# Substitutions at the interface of a nanobody with cytidine deaminase

The target was cytidine deaminase from Physalacriaceae: MSLSSAERDNLIRAAFEAKDKAYSRYSHFPVGAALLAQDGAIVQGCSVDNVSYVDTICAERVAIVKAVSDGITNFRALAITSNLFSAISPCGLCRQVLHEFCDPHMPILLIPSDYPSSDVKETTLGGLFPS

The starting nanobody, numbered sequentially along its chain, was: QVQLVESGGGSVQAGGSLRLSCAASGRTDSLDAMAWFRQAPGKERENVAVIELIFDSPYYAESVKGRFTISRDNAKNTVYLQMNSLKPEDTAVYYCAAGEDYYHYMTRPEGYDYWGQGTQVTVSS

Predicted structure:
Amino acid sequence: MSLSSAERDNLIRAAFEAKDKAYSRYSHFPVGAALLAQDGAIVQGCSVDNVSYVDTICAERVAIVKAVSDGITNFRALAITSNLFSAISPCGLCRQVLHEFCDPHMPILLIPSDYPSSDVKETTLGGLFPS
Amino acid sequence: QVQLVESGGGSVQAGGSLRLSCAASGRTDSLDAMAWFRQAPGKERENVAVIELIFDSPYYAESVKGRFTISRDNAKNTVYLQMNSLKPEDTAVYYCAAGEDYYHYMTRPEGYDYWGQGTQVTVSS
Repeated sequence: MSLSSAERDNLIRAAFEAKDKAYSRYSHFPVGAALLAQDGAIVQGCSVDNVSYVDTICAERVAIVKAVSDGITNFRALAITSNLFSAISPCGLCRQVLHEFCDPHMPILLIPSDYPSSDVKETTLGGLFPS
Repeated sequence: QVQLVESGGGSVQAGGSLRLSCAASGRTDSLDAMAWFRQAPGKERENVAVIELIFDSPYYAESVKGRFTISRDNAKNTVYLQMNSLKPEDTAVYYCAAGEDYYHYMTRPEGYDYWGQGTQVTVSS
């Protein structure tokens, strides 16, 4: 079911705030994510680069790990943004981690960096798995 | 596991057009992105364009925006690079690349697991 307008706006804002905290020293590609918990709490995550490149941690995984570590395991929505003018989708590893905790019908908001000039791309977690 | 074969390279005069193709075979269902890179003599390999494979969203290097178009034919498991308004500085070996985790390093070679052997593009003035 859809988010209220206020919930949607708060979640999008939280994703942009998270992006501003990203550690992007090696990729120069900051990503922010925000999870909306069942009880209304918002859990932010930002991408964290590593010098090895392969140990870089995606924003979505940071948000999930942070939430689960705090005892939050039920989620209503996810928002993701980057510095690209087009929406980005979670990578395969992040999709698997999200699938462990999130309903396939959960809405995922993919937000271009120039929002609101460009529209949010909305999909579901299930819609991110190839057929 | 995944094999990439480029075609469509050749010689053309400035202002001309070429279309490169990259056919992917093998276990392609795990791929998140495909990309074109190029390497001119004495230069580093650089990203030209990326297509992420969930929504077919394209990304372009600034030097080629408005001139090049990346696209995919799902039925043929093939990615294309349409190159218009070619310039002598576009002369390079063009490589197709594919990866399973694209977005952190989508403009960098380290973001890609599989590579083609390359196809030469020569643009003469």

All structures and binding outcomes were computed, and none was tested by experiment.

## Contacts across the binder's three loops

After E52→V + F55→N + R108→K, the binder was predicted to lose affinity relative to the starting design, which served as the template. In the template, F55 of CDR2 lay against target S89, L110, K121, T123 and L128, E52 grazed target S89, and R108 of CDR3 hydrogen-bonded to target Y53. The mutant could not be placed reliably. A small, polar asparagine may have covered the target leucines poorly, although its effect was not isolated.

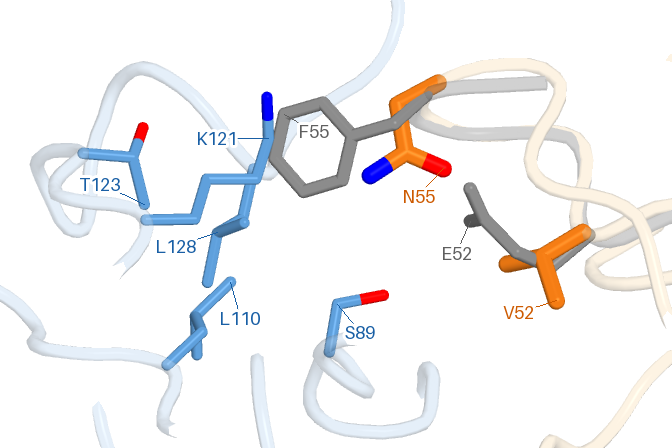
F55→N + E52→V are overlaid on the template pose near target S89, L110 and L128, with old side chains gray, new ones orange and target residues blue. Only one of the repeated predictions is pictured each time, with dashes for its possible hydrogen bonds; the text follows the consensus of the predictions, so the two can differ.

Predicted binding after F55→P + Y105→P was worse than that of the template, and no dependable pose emerged. Y105 of CDR3 had rested on target S27, Y53 and T56, with a hydrogen bond to T56. The prolines removed an aromatic ring from each of two loops and may also have distorted their backbones.

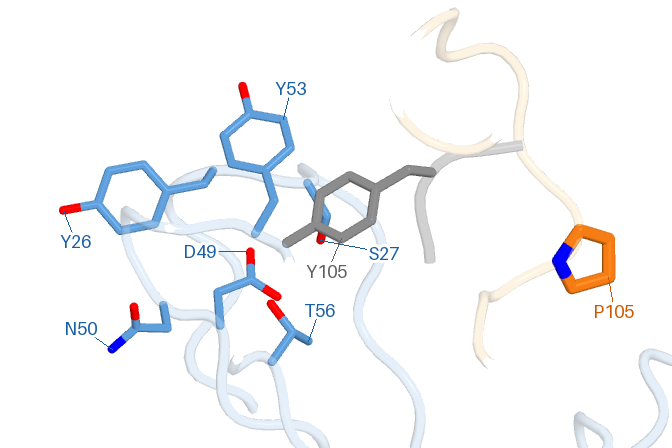
Y105→P is overlaid on the template pose beside target S27, Y53 and T56.

The D32→I mutant probably bound the target less well, according to the prediction. D32 of CDR1 had formed a salt bridge with target R95 and a hydrogen bond to the backbone of target G92. Isoleucine can make neither, a plausible reason for the decline, although the mutant's pose was uncertain.

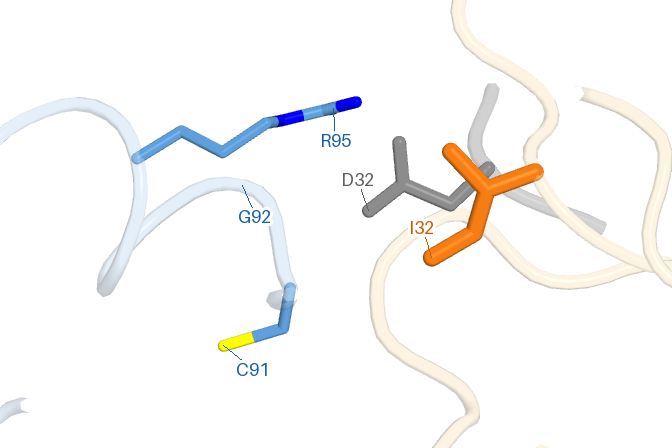
D32→I is shown with target C91, G92 and R95.

For F55→Y + Y102→E + Y105→R, binding was expected to be weaker, so the starting design remained the template. Binder Y102 had only brushed target I88 and S89, whereas F55 and Y105 were well engaged. The mutant added a hydroxyl beside the target leucines and traded two CDR3 rings for charges, but without a trustworthy pose no single cause could be identified.

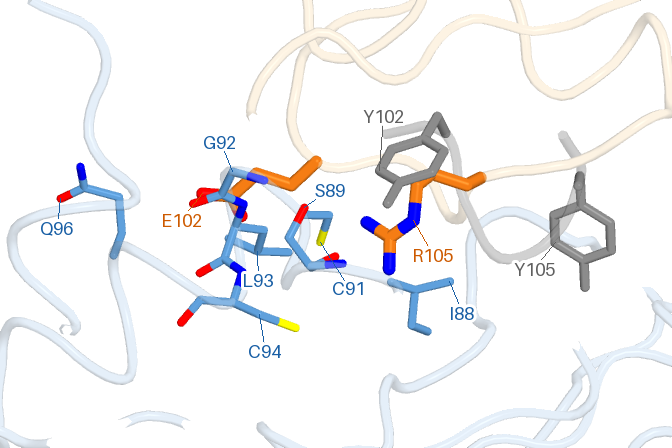
Y105→R + Y102→E are overlaid on the template pose, with target I88, S89, C91 and L93 drawn.

## Around target L84 to S89

After F55→I + Y59→I + E110→Y, the binder showed a large predicted gain in affinity, and this mutant became the template. I55 kept contact with target S89, L110 and K121 but exchanged T123 and L128 for A87 and I88. Binder I59 and Y110 met the same target residues as their predecessors, L84 and Y53 respectively.

New hydrogen bonds joined binder S57 to the backbone of target A87, the backbone of binder P58 to target S86, and binder R108 to the backbone of target Y26, while binder M106 left target L84. The smaller isoleucines may have let CDR2 settle closer to the target loop, though no substitution could be credited alone.

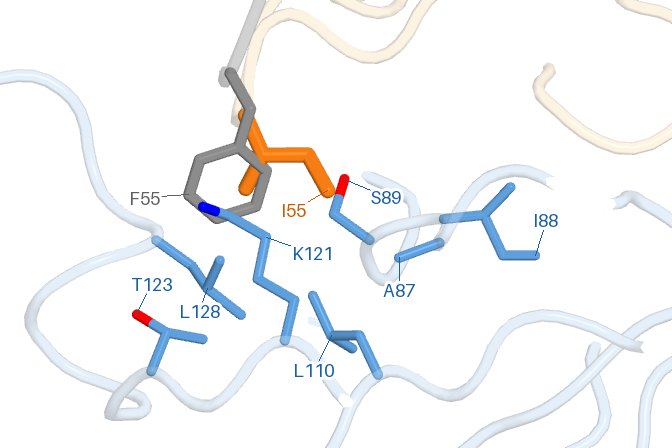
F55→I is shown among target A87, I88, S89, L110 and K121.

Modelled binding after M106→F was better than that of the template, and the substitution was carried forward. The CDR3 methionine had touched target F29, whereas phenylalanine reached both F29 and L84. Binder H104 also gained hydrogen bonds to target S27 and D49. The rigid ring probably bridged the two hydrophobic side chains and may have steadied the neighbouring part of CDR3.

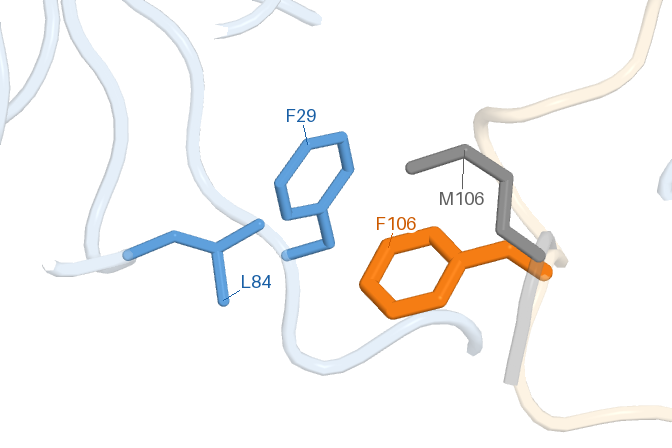
M106→F is shown with target F29 and L84.

The Y102→F + R108→L mutant probably bound better, as computed, and became the template in turn. Y102 had scarcely reached target L93, whereas F102 lay against target I88. L108 replaced the arginine's hydrogen bonds to target Y26 and Y53 with nonpolar contact on Y53. Together these hydrophobic contacts apparently outweighed the lost bonds, as well as the separation of binder I55 from target L110 and of binder F106 from target L84.

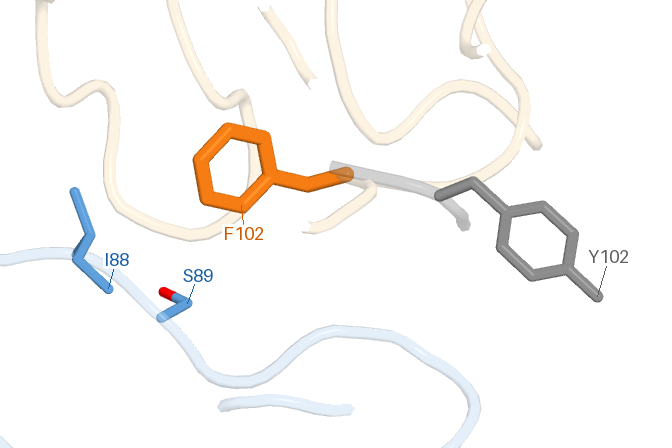
Y102→F is shown near target I88 and S89, with the parent binder overlaid on the mutant's pose.

For I55→Y + I59→Y + Y110→E, binding was expected to be far weaker than the template's. Y55 left target A87 and I88 for the patch once occupied by F55, adding a hydrogen bond to target T123. Y59 stayed on target L84, and E110 lost the tyrosine's faint contact with target Y53 and V54. Binder E52 lost its bond to the backbone of target S89, and binder I54 withdrew from target S89 and L128, suggesting that the bulkier rings had displaced CDR2.

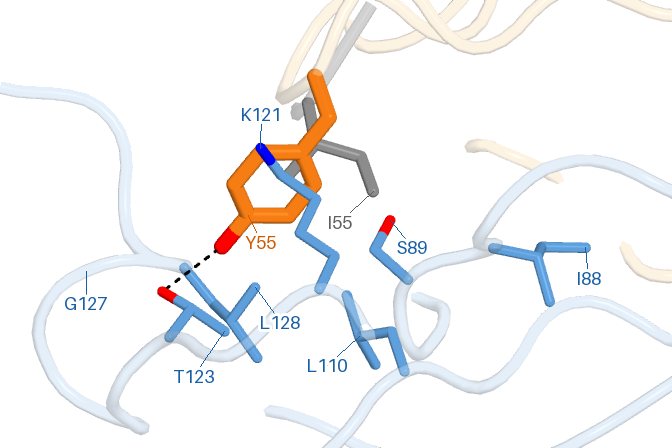
I55→Y is shown among target S89, L110, K121, T123 and L128.

After D32→T + I55→W + Y105→F, the binder showed a large predicted loss of affinity and had no credible placement. The substitutions removed the charge that paired with target R95, put a bulky indole where isoleucine had met target A87, I88 and K121, and deleted the hydroxyl that probably bonded to target T56. Any of these could have contributed.

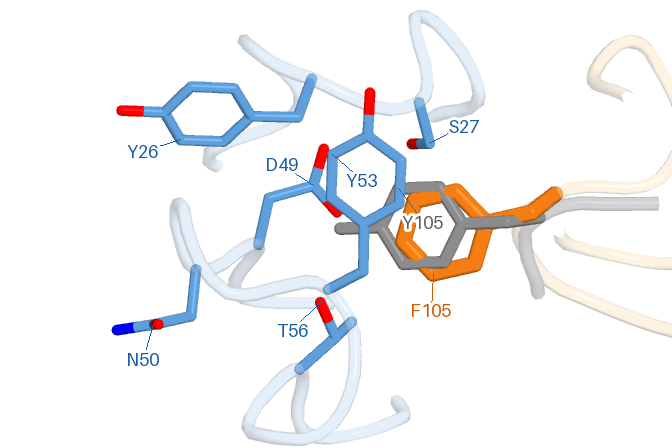
Y105→F is shown with target Y26, S27, Y53 and T56.

Computed binding after S57→M + I59→L was far worse than that of the template, and the pose was unresolved. Methionine is longer than serine and lacks a hydroxyl to bond with the backbone of target A87, so it may have crowded that loop. Leucine preserved the hydrophobic character facing target L84, but its different branching could also have mattered.

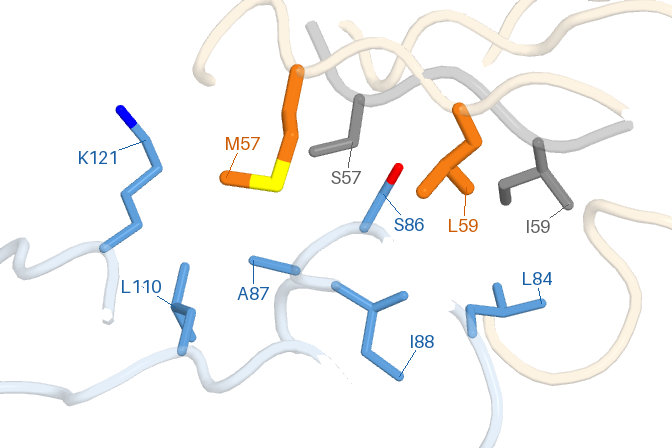
S57→M + I59→L are shown along target L84, S86, A87 and I88.

The E52→D + I55→P mutant probably bound far less well, by prediction, and could not be positioned with confidence. In the template, E52 hydrogen-bonded to target S89, including its backbone, which the shorter aspartate may have failed to reach. Proline could also have bent CDR2 where I55 had met target A87, I88 and K121.

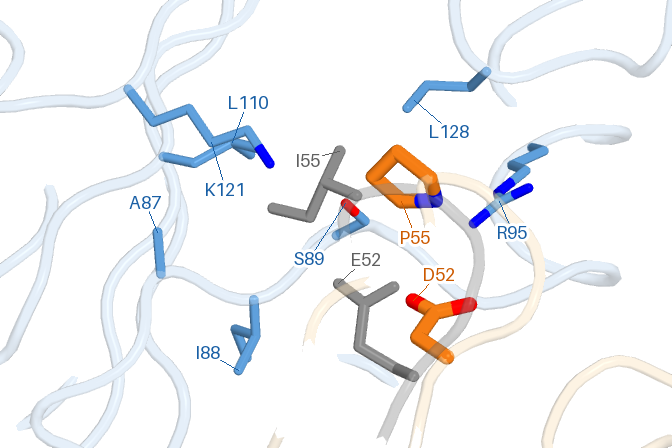
I55→P + E52→D are shown near target A87, I88, S89 and K121.

## CDR3 and the target loops around S27 and Y53

For Y105→E + L108→I, binding was expected to be far weaker than the template's. Y105 had spread across target Y26, S27, Y53 and T56, and L108 also leaned on Y53. A carboxylate seemed ill suited to this partly aromatic surface, but the mutant gave no reliable pose, and a contribution from the isoleucine could not be excluded.

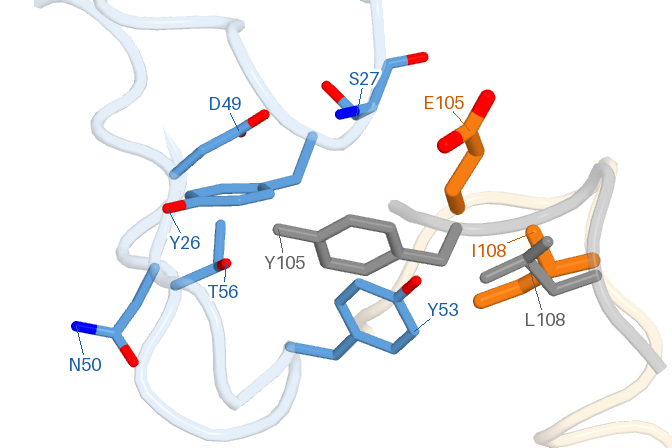
Y105→E + L108→I are overlaid on the template pose beside target Y26, S27, Y53 and T56.

After Y103→M, predicted affinity was about level with that of the template, which was retained. Y103 had made broad contacts in the starting design, including target F29, C58 and C91, but had no consistent partner in this template. Methionine found none either, which probably explained the tolerance.

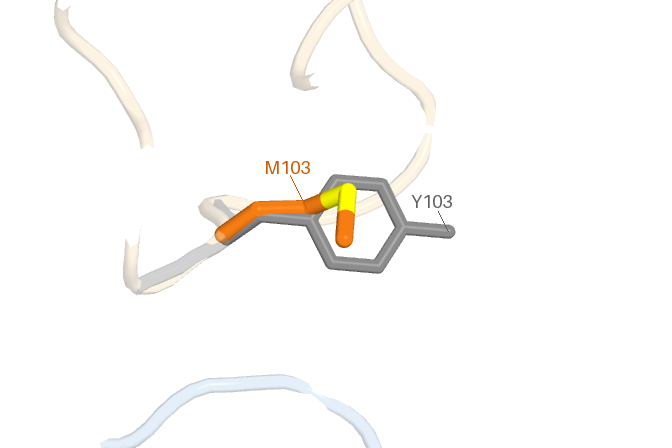
Y103→M is shown with no target residue near enough to draw.

Modelled binding after I54→V + H104→E was far worse than that of the template. The shorter V54 kept target S89 and L128 but lost R95. E104 still touched target F29 and T56, yet lacked the histidine's hydrogen bonds to target S27 and D49. Its negative charge may also have been repelled by D49, although the two substitutions were not tested separately.

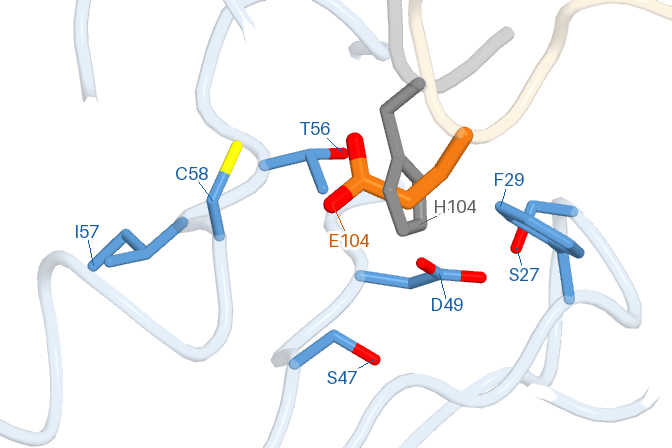
H104→E is shown among target S27, F29, D49 and T56.

The I59→F + Y110→P mutant probably bound less well than the template, as modelled. F59 remained on target L84, and P110 rested on target Y53, which the tyrosine had only skimmed. Elsewhere, binder D32 replaced D101 in bonding to the backbone of target G92, binder Y103 engaged target S89 and C91, and binder F102 left target I88. This mixed exchange did not clearly explain the decline.

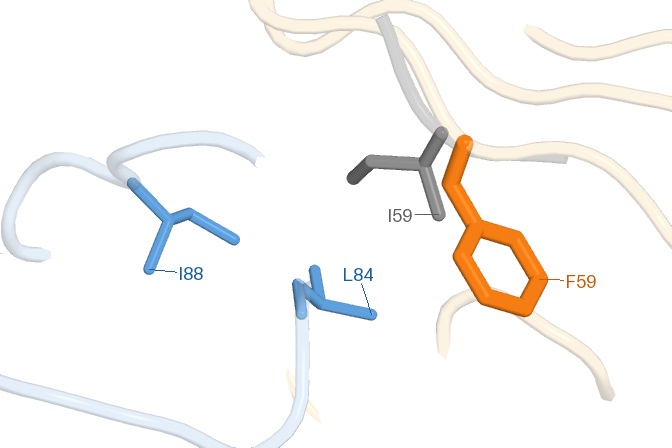
I59→F is shown with target L84 and I88.

For Y105→H, binding was expected to be far weaker than the template's. Histidine retained target Y53 but lost Y26, S27 and T56, including the hydrogen bond to T56. Binder E52, D101 and F102 also lost contacts with the target's S89 backbone, G92 backbone and I88 respectively, although binder I55 regained target L110. This single substitution suggested that the tyrosine's reach helped to seat the wider interface.

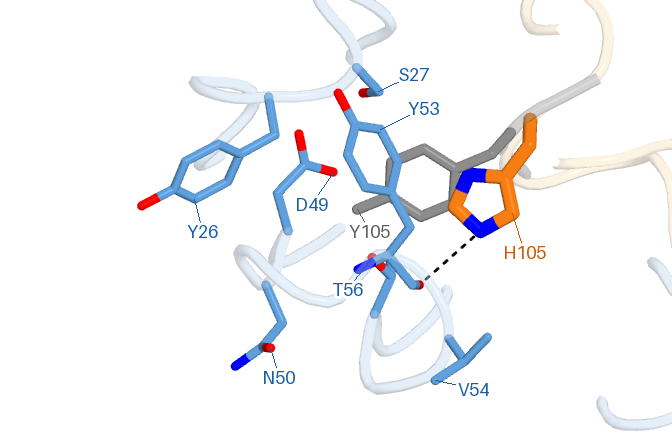
Y105→H is shown with target Y26, S27, Y53 and T56.

## The interface as a whole

The best design carried F55→I + Y59→I + Y102→F + M106→F + R108→L + E110→Y. It had a confidently modelled interface and was predicted to bind far better than the starting nanobody.

Its sequence was: QVQLVESGGGSVQAGGSLRLSCAASGRTDSLDAMAWFRQAPGKERENVAVIELIIDSPIYAESVKGRFTISRDNAKNTVYLQMNSLKPEDTAVYYCAAGEDFYHYFTLPYGYDYWGQGTQVTVSS

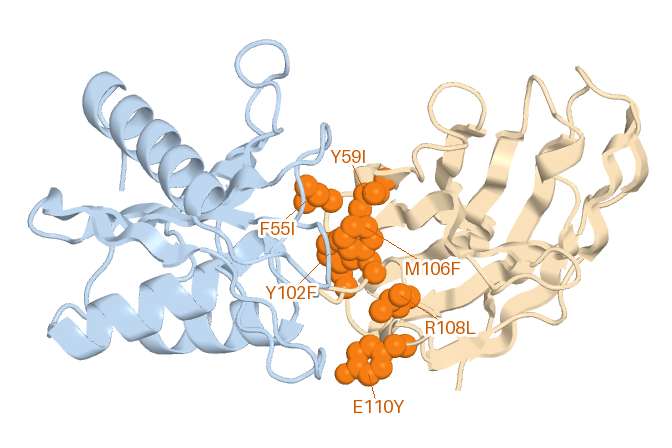
The whole complex is shown with the target pale blue, the binder pale orange and side chains differing from the start as orange spheres.

In CDR2, the predictions favored compact, branched hydrophobic side chains: I54 against target S89, R95 and L128, I55 against target A87, I88 and K121, and I59 against target L84. These accompanied hydrogen bonds from binder E52, S57 and the P58 backbone to the target's S86 to S89 segment. Binder aspartates at 32 and 101 complemented target R95 and the G92 backbone.

In CDR3, they favored tyrosine at 105 across target Y26, S27, Y53 and T56, histidine at 104 bonding to target S27 and D49, and phenylalanine at 106 on target F29. Phenylalanine at 102 and leucine at 108 were favored as a pair, on target I88 and Y53, while position 103 tolerated methionine.

The clearest changes to avoid were isoleucine at binder position 32 and histidine at 105. On the less direct evidence of combined substitutions, the predictions also disfavored aromatic residues or proline at 55, a long side chain at 57, an acid at 104 and the other replacements tried for Y105.